The target was an HTH cro/C1-type domain-containing protein from Actinomycetes.

Target sequence: MEDHKIVQRNLALQREWYGEPLGDRVRRLVVAFNVSQAQLAEVLGISAPMLSQVMSGRRAKIGNPAVLARMIMLERKVLTPDVATGAPEALQRALDEVRDSKPTVSRDSLPVNGADDETALLPYLRRIADRRELFQAADVLGEDFPALADLLRRAGRAR

Starting minibinder sequence: SMKKLFAKMSEQLLAAKNPKLFVIAFRIFMFLFEHYSRMAGLSDELDDFLYDNEDAYKLLKETDPDNVSKKEFKILKDFQQNAKDFIMEYFN

The predicted pose of the binder on its target:
Amino acid sequence: MEDHKIVQRNLALQREWYGEPLGDRVRRLVVAFNVSQAQLAEVLGISAPMLSQVMSGRRAKIGNPAVLARMIMLERKVLTPDVATGAPEALQRALDEVRDSKPTVSRDSLPVNGADDETALLPYLRRIADRRELFQAADVLGEDFPALADLLRRAGRAR
Amino acid sequence: SMKKLFAKMSEQLLAAKNPKLFVIAFRIFMFLFEHYSRMAGLSDELDDFLYDNEDAYKLLKETDPDNVSKKEFKILKDFQQNAKDFIMEYFN
């Protein structure tokens, strides 16, 4: 019962600080990279118990800024054609690259999307996007999927 | 509006003829669709949707884009139609 009130407050803080509960972001990455939660924790540089506490809302925030930076790096990788193919080798290369990275991240890197923006996705994509990779994905998709390609290009231009 | 943007993306996916590009685009679409749904406060509705479509979602994740069968393509197109119905009901 006490845990429920703490959890609800922490999840509300995560929505305010990160745009959505961190557990939802993590679960999407688990699916996208076809790994266990424990394997994802290793890639992010956080213990599996600590990741579980953040996902459940027992802990409000990620204390190590490198972990959040690695999460953002993985989210950027999902947008690339290589990772979007789902090929096991491409997924593993992306995971290894992020695991071995040494991200430099400011402590004030909390994402906040403007809900009244023309498209709420652009602030998110601009924060996480490698401009070159966004343009490459848009070029691959543009003939058949012009709406998605336009979104990716608009995000890439913000650099 | 976001409803219009996601509906347009969905329409283009539903019209897709190239199964490889369809699977790739659909995976990217789902990442954005889930993110926006939660950001827009539709987490409970999205959870129900994903539960109701869990087999098709698993298929989308597991399908080899270089080897998409007719049956798989049909199932995934039906899943995309369900996503469009969600957009039309709940977005904006």

All structures and binding outcomes described here were predicted computationally, not measured.

## Candidate 1

The binder change Ala16→Leu was predicted to weaken binding and was not kept. In the starting design, this loop alanine rested against target Phe145. The variant could not be placed reliably on the target, so crowding by the larger leucine remained only a possible explanation.

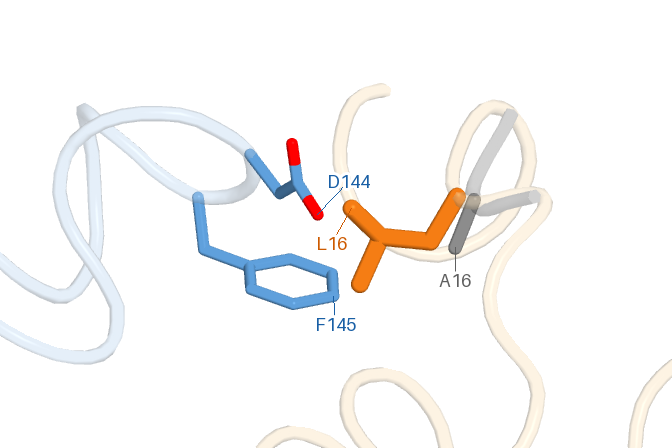
Ala16→Leu overlaid on the parent pose near target Asp144 and Phe145, with the old side chain gray, the new one orange and target residues blue. The close-ups each come from a single predicted structure, whose polar contacts are dashed; the text follows the consensus of the predictions, so the two can differ.

## Candidate 2

With Leu32→Trp in binder helix 2, the modelled interaction got weaker, and the starting design remained the parent sequence. Leucine had only grazed target Leu121, Leu125, Leu148 and Leu151. Tryptophan gave no dependable binding pose, perhaps because its rigid ring did not fit among these leucines.

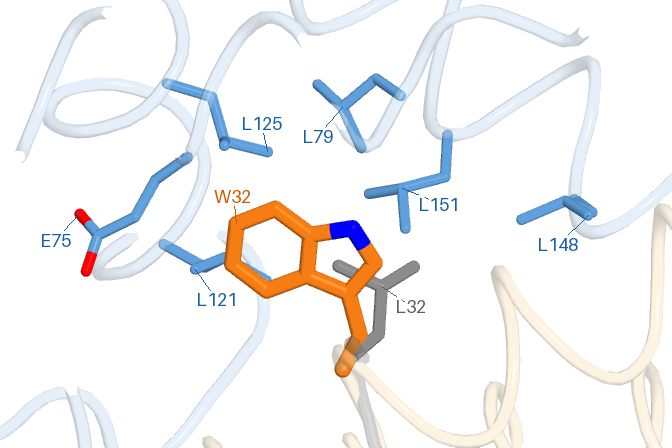
Leu32→Trp with nearby target residues, including Leu121, Leu125, Leu148 and Leu151.

## Candidate 3

Leu21→Lys and Met39→Ile, both in helix 2, left predicted binding about the same and were not retained. Lys21 traded faint contacts with target Val140, Leu141, Asp144 and Phe145 for a salt bridge to Asp144, while Ile39 lost the methionine's packing against target Ala120. The effects may have cancelled, or both may have been small.

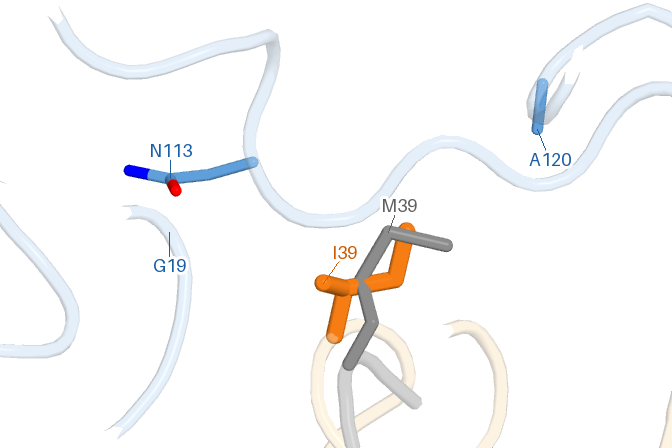
Met39→Ile with target Gly19, Asn113 and Ala120.

## Candidate 4

Together, Arg27→Leu and Met39→Leu in helix 2 were predicted to strengthen binding greatly, and this candidate became the parent sequence. Arg27 had hydrogen-bonded to the backbone of target Ala84 and Thr85, whereas Leu27 had no lasting partner. Position 39 moved from target Ala120 to Ala115.

The binder also shifted as a whole, bringing its Met9 onto target Leu151 and its Leu21 and Ile24 onto target Leu141. This added hydrophobic packing plausibly explained the gain, although neither change could be credited alone.

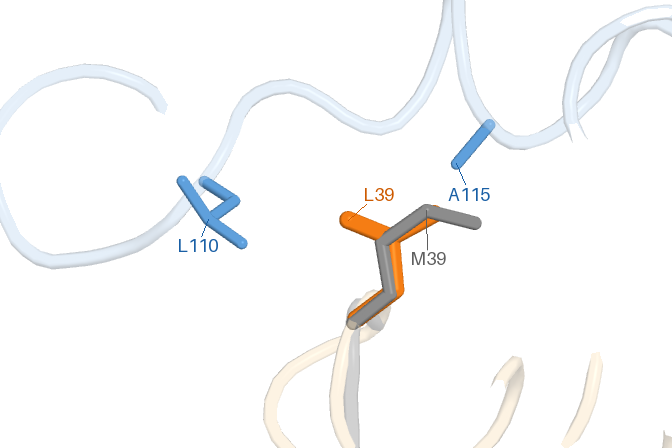
Met39→Leu near target Leu110 and Ala115, with the earlier binder overlaid on the new pose.

## Candidate 5

Combining Leu5→Lys in helix 1 with Leu32→Met in helix 2 made the modelled interaction much weaker, and both were discarded. Leu5 had lain against target Glu118 and Leu151; lysine instead formed a salt bridge with target Asp117 but sat near the like charge of target Arg154. Position 32 went from touching target Tyr124 and Leu125 to touching Leu121, Leu125, Leu148 and Leu151.

Binder Met2, Tyr36 and Asp44 also lost contacts. Placing a charge at a hydrophobic contact may have been costly, but the methionine's share was unknown.

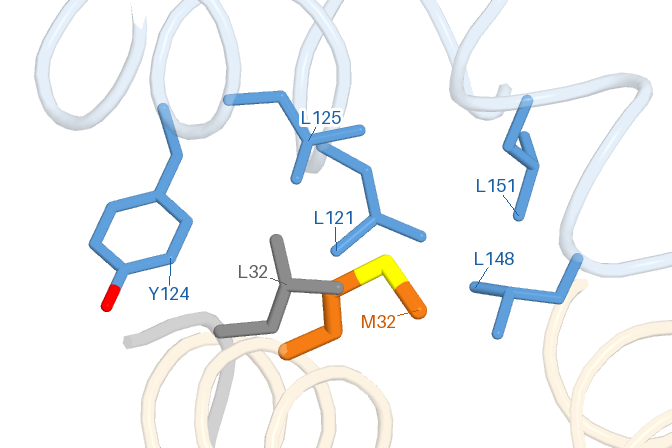
Leu32→Met with target Leu121, Tyr124, Leu125, Leu148 and Leu151.

## Candidate 6

His35→Asp in helix 2 and Asp47→Gly in helix 3 were predicted to weaken binding sharply, so the parent sequence stood. Position 35 still met target Tyr124, and position 47 lost only a marginal contact with target Arg59. However, the pose moved: binder Met9 left target Ala147 and Leu151, and binder Ala25 left target Leu141, while binder Met2 gained a backbone hydrogen bond to target Asp116. Either the new charge or glycine's tendency to loosen a helix could have contributed.

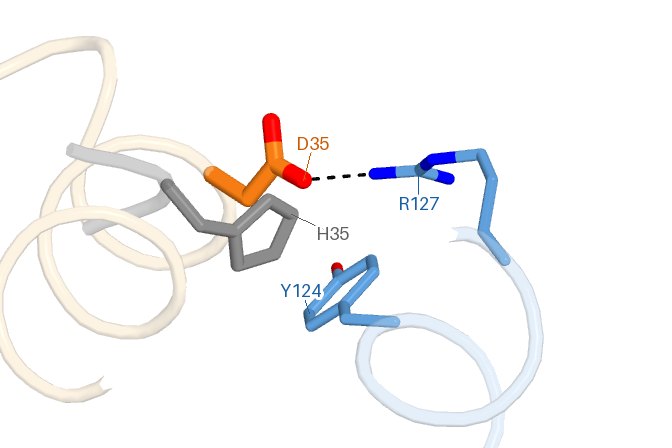
His35→Asp near target Tyr124 and Arg127, with the earlier binder overlaid on the new pose.

## Candidate 7

The modelled interaction got stronger with Phe31→Lys in helix 2, and the change was carried forward. Phenylalanine had contacted target Tyr124 and Ile128, whereas lysine kept only Tyr124, and binder Asp44 lost a backbone hydrogen bond with target Arg59. Lysine can lay its aliphatic stem against an aromatic ring while leaving its charge in water, but the contacts did not explain the gain.

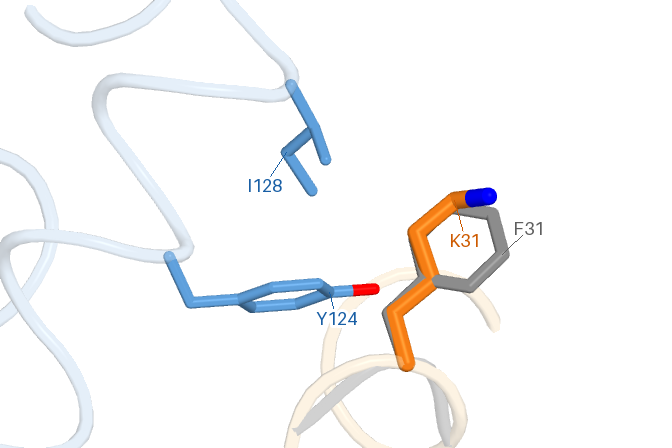
Phe31→Lys near target Tyr124 and Ile128, with the earlier binder overlaid on the new pose.

## Candidate 8

Met2→Lys in helix 1 weakened predicted binding and was dropped. Like methionine, lysine touched target Asp117 and Leu121, and it added packing with target Asp116 and hydrogen bonds to the backbone of both aspartates. These bonds may not have repaid the cost of partly desolvating a charge beside a leucine.

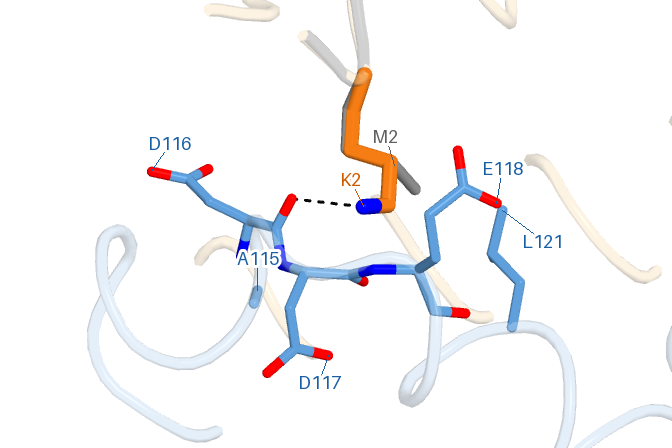
Met2→Lys near target Asp116, Asp117 and Leu121, with the earlier binder overlaid on the new pose.

## Candidate 9

Ile28→Trp in helix 2 was predicted to strengthen binding and entered the parent sequence. Isoleucine had reached target Leu148 and Leu152. Tryptophan kept both and extended to target Leu125, Ala129, Leu134 and Ala137, suggesting that its broad ring filled a hydrophobic pocket left partly empty before. Elsewhere, binder Lys31 gained contact with target Ile128, and binder Leu21 parted from target Leu141.

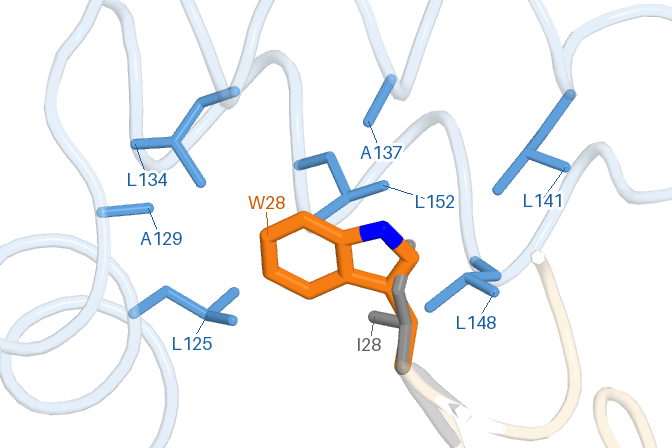
Ile28→Trp among target Leu125, Ala129, Leu134, Ala137, Leu141, Leu148 and Leu152, with the earlier binder overlaid on the new pose.

## Candidate 10

Predicted binding was essentially unchanged by Ser10→Ala in helix 1, which was not adopted. Neither side chain engaged the target consistently, and a new contact between binder Leu21 and target Phe145 brought no evident benefit.

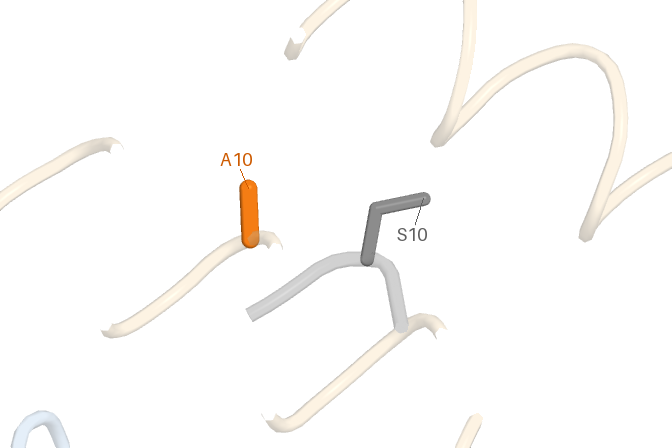
Ser10→Ala, with no target residue close enough to be drawn.

## Candidate 11

Ala40→Ile in helix 2 made little difference to the modelled interaction, so alanine stayed. It had no regular target partner, and isoleucine merely brushed target Arg107, Pro111 and Ala115, probably burying too little surface to matter.

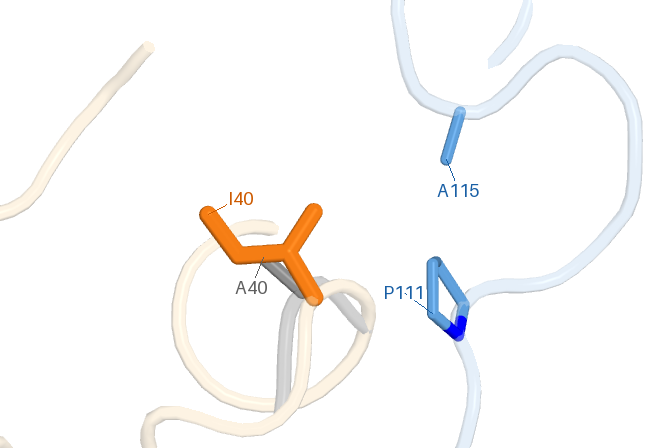
Ala40→Ile near target Pro111 and Ala115, with the earlier binder overlaid on the new pose.

## Candidate 12

After Gln12→Leu in helix 1, the modelled interaction got weaker, and the parent sequence was retained. Leucine preserved the packing against target Phe145 and Pro146 but could not reproduce glutamine's hydrogen bond to the backbone of target Ala147. Binder Lys8 and Met9 also lost that alanine, although binder Leu21 gained target Val140 and Asp144. The hydrogen bond probably helped hold helix 1 in place.

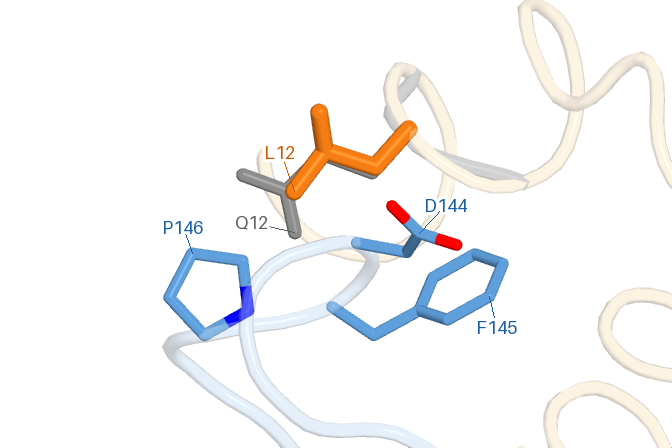
Gln12→Leu near target Asp144, Phe145 and Pro146, with the earlier binder overlaid on the new pose.

## Candidate 13

Ala25→Ile in helix 2 and Asp48→Ser in helix 3 were predicted to weaken binding severely, and neither was kept. Ala25 had sat against target Leu141 and Phe145, and Asp48 against target Met50. No reliable pose emerged for the variant. A branched isoleucine might have overfilled a space suited to alanine, but the changes were not tested separately.

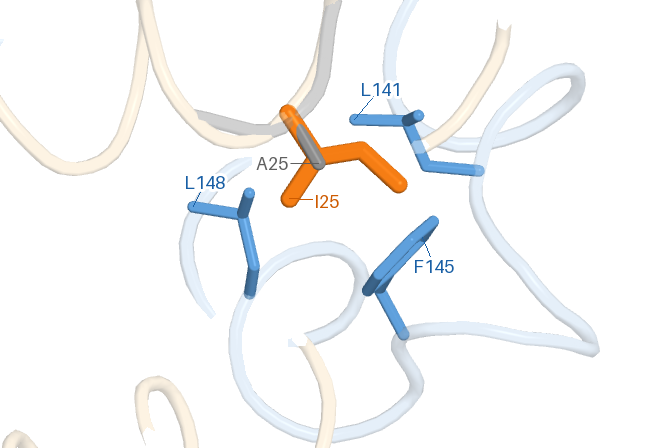
Ala25→Ile overlaid on the parent pose near target Leu141, Phe145 and Leu148.

## Candidate 14

The modelled interaction held steady with Asp47→Phe in helix 3, which was not carried forward. In the parent sequence, aspartate lay against target Arg59 and formed a salt bridge with it. Phenylalanine kept only the packing, and binder Met2 gained target Ala115. The salt bridge may have been worth little, or the ring's contact with arginine may have compensated.

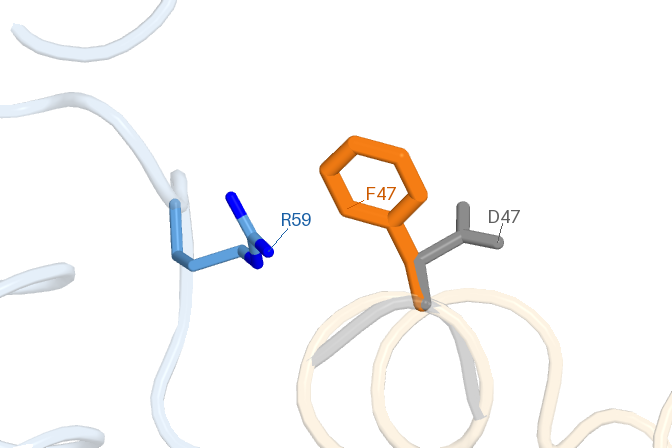
Asp47→Phe beside target Arg59, with the earlier binder overlaid on the new pose.

## Candidate 15

His35→Leu in helix 2 was predicted to weaken binding and was set aside. Leucine kept the contact with target Tyr124 and added target Leu121, but binder Lys31 lost its hold on the tyrosine. Histidine's flat, polar ring may have suited this site better than either leucine or the aspartate tried in candidate 6.

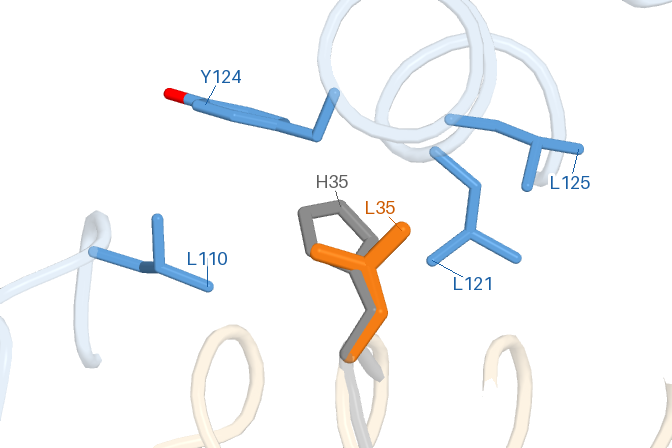
His35→Leu near target Leu110, Leu121, Tyr124 and Leu125, with the earlier binder overlaid on the new pose.

## Candidate 16

Phe6→Tyr in helix 1 and Tyr90→Phe in helix 4 left predicted binding much as it was, and the parent sequence stood. Either ring at position 6 met target Leu121, while position 90 loosened against target Asn64. New contacts joined binder Leu21 to target Phe145, and binder Gly41 and Glu45 to target Arg107, without a net benefit.

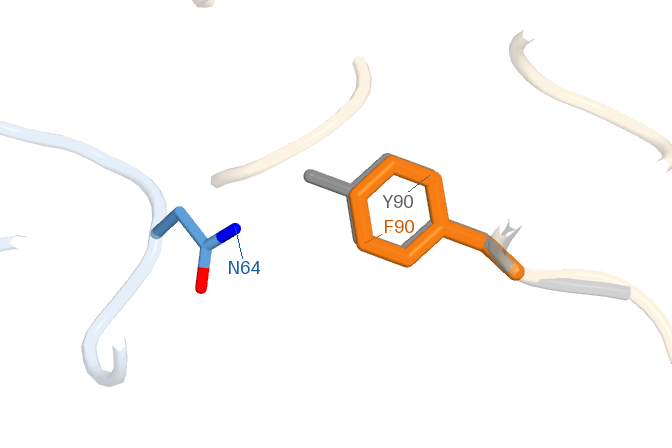
Tyr90→Phe beside target Asn64, with the earlier binder overlaid on the new pose.

## Final design and target preferences

Candidate 9 was the best design overall, with much stronger predicted binding than the start and a confidently modelled interface. It carried Arg27→Leu, Ile28→Trp, Phe31→Lys and Met39→Leu.

Final sequence: SMKKLFAKMSEQLLAAKNPKLFVIAFLWFMKLFEHYSRLAGLSDELDDFLYDNEDAYKLLKETDPDNVSKKEFKILKDFQQNAKDFIMEYFN

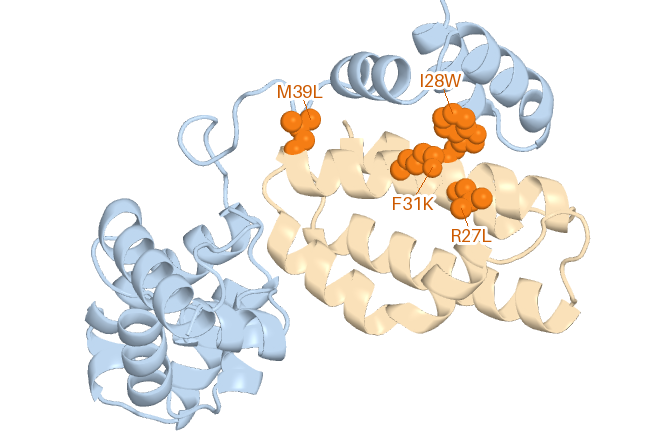
The final complex, with the target pale blue, the binder pale orange and side chains that differ from the start as orange spheres.

The predictions favored a binder that covered the target's leucine-rich helical surface with helices 1 and 2. On helix 2, they favored a large aromatic at position 28, reaching from target Leu125 to Leu152, and the combination of Lys31, Leu32 and His35 around target Tyr124. Binder Leu27 and Leu39 were favored as a pair, although neither made steady contact in the final complex. On helix 1, nonpolar residues at positions 2, 5, 6 and 9 covered target Leu121, Leu148 and Leu151, while binder Gln12 supplied a hydrogen bond to the target backbone. Binder Leu13, Ala16, Ile24 and Ala25 covered the patch formed by target Leu141 and Phe145, where the alanines appeared best kept small.

Changes at binder positions 10 and 40 offered no predicted gain, and the salt bridge at position 47 was replaceable by aromatic packing. The predictions argued against lysine at position 2, leucine at 12, 16 or 35, and tryptophan at 32. Less certainly, because they came in paired changes, lysine at 5, methionine at 32, aspartate at 35, glycine at 47, isoleucine at 25 and serine at 48 were also disfavored.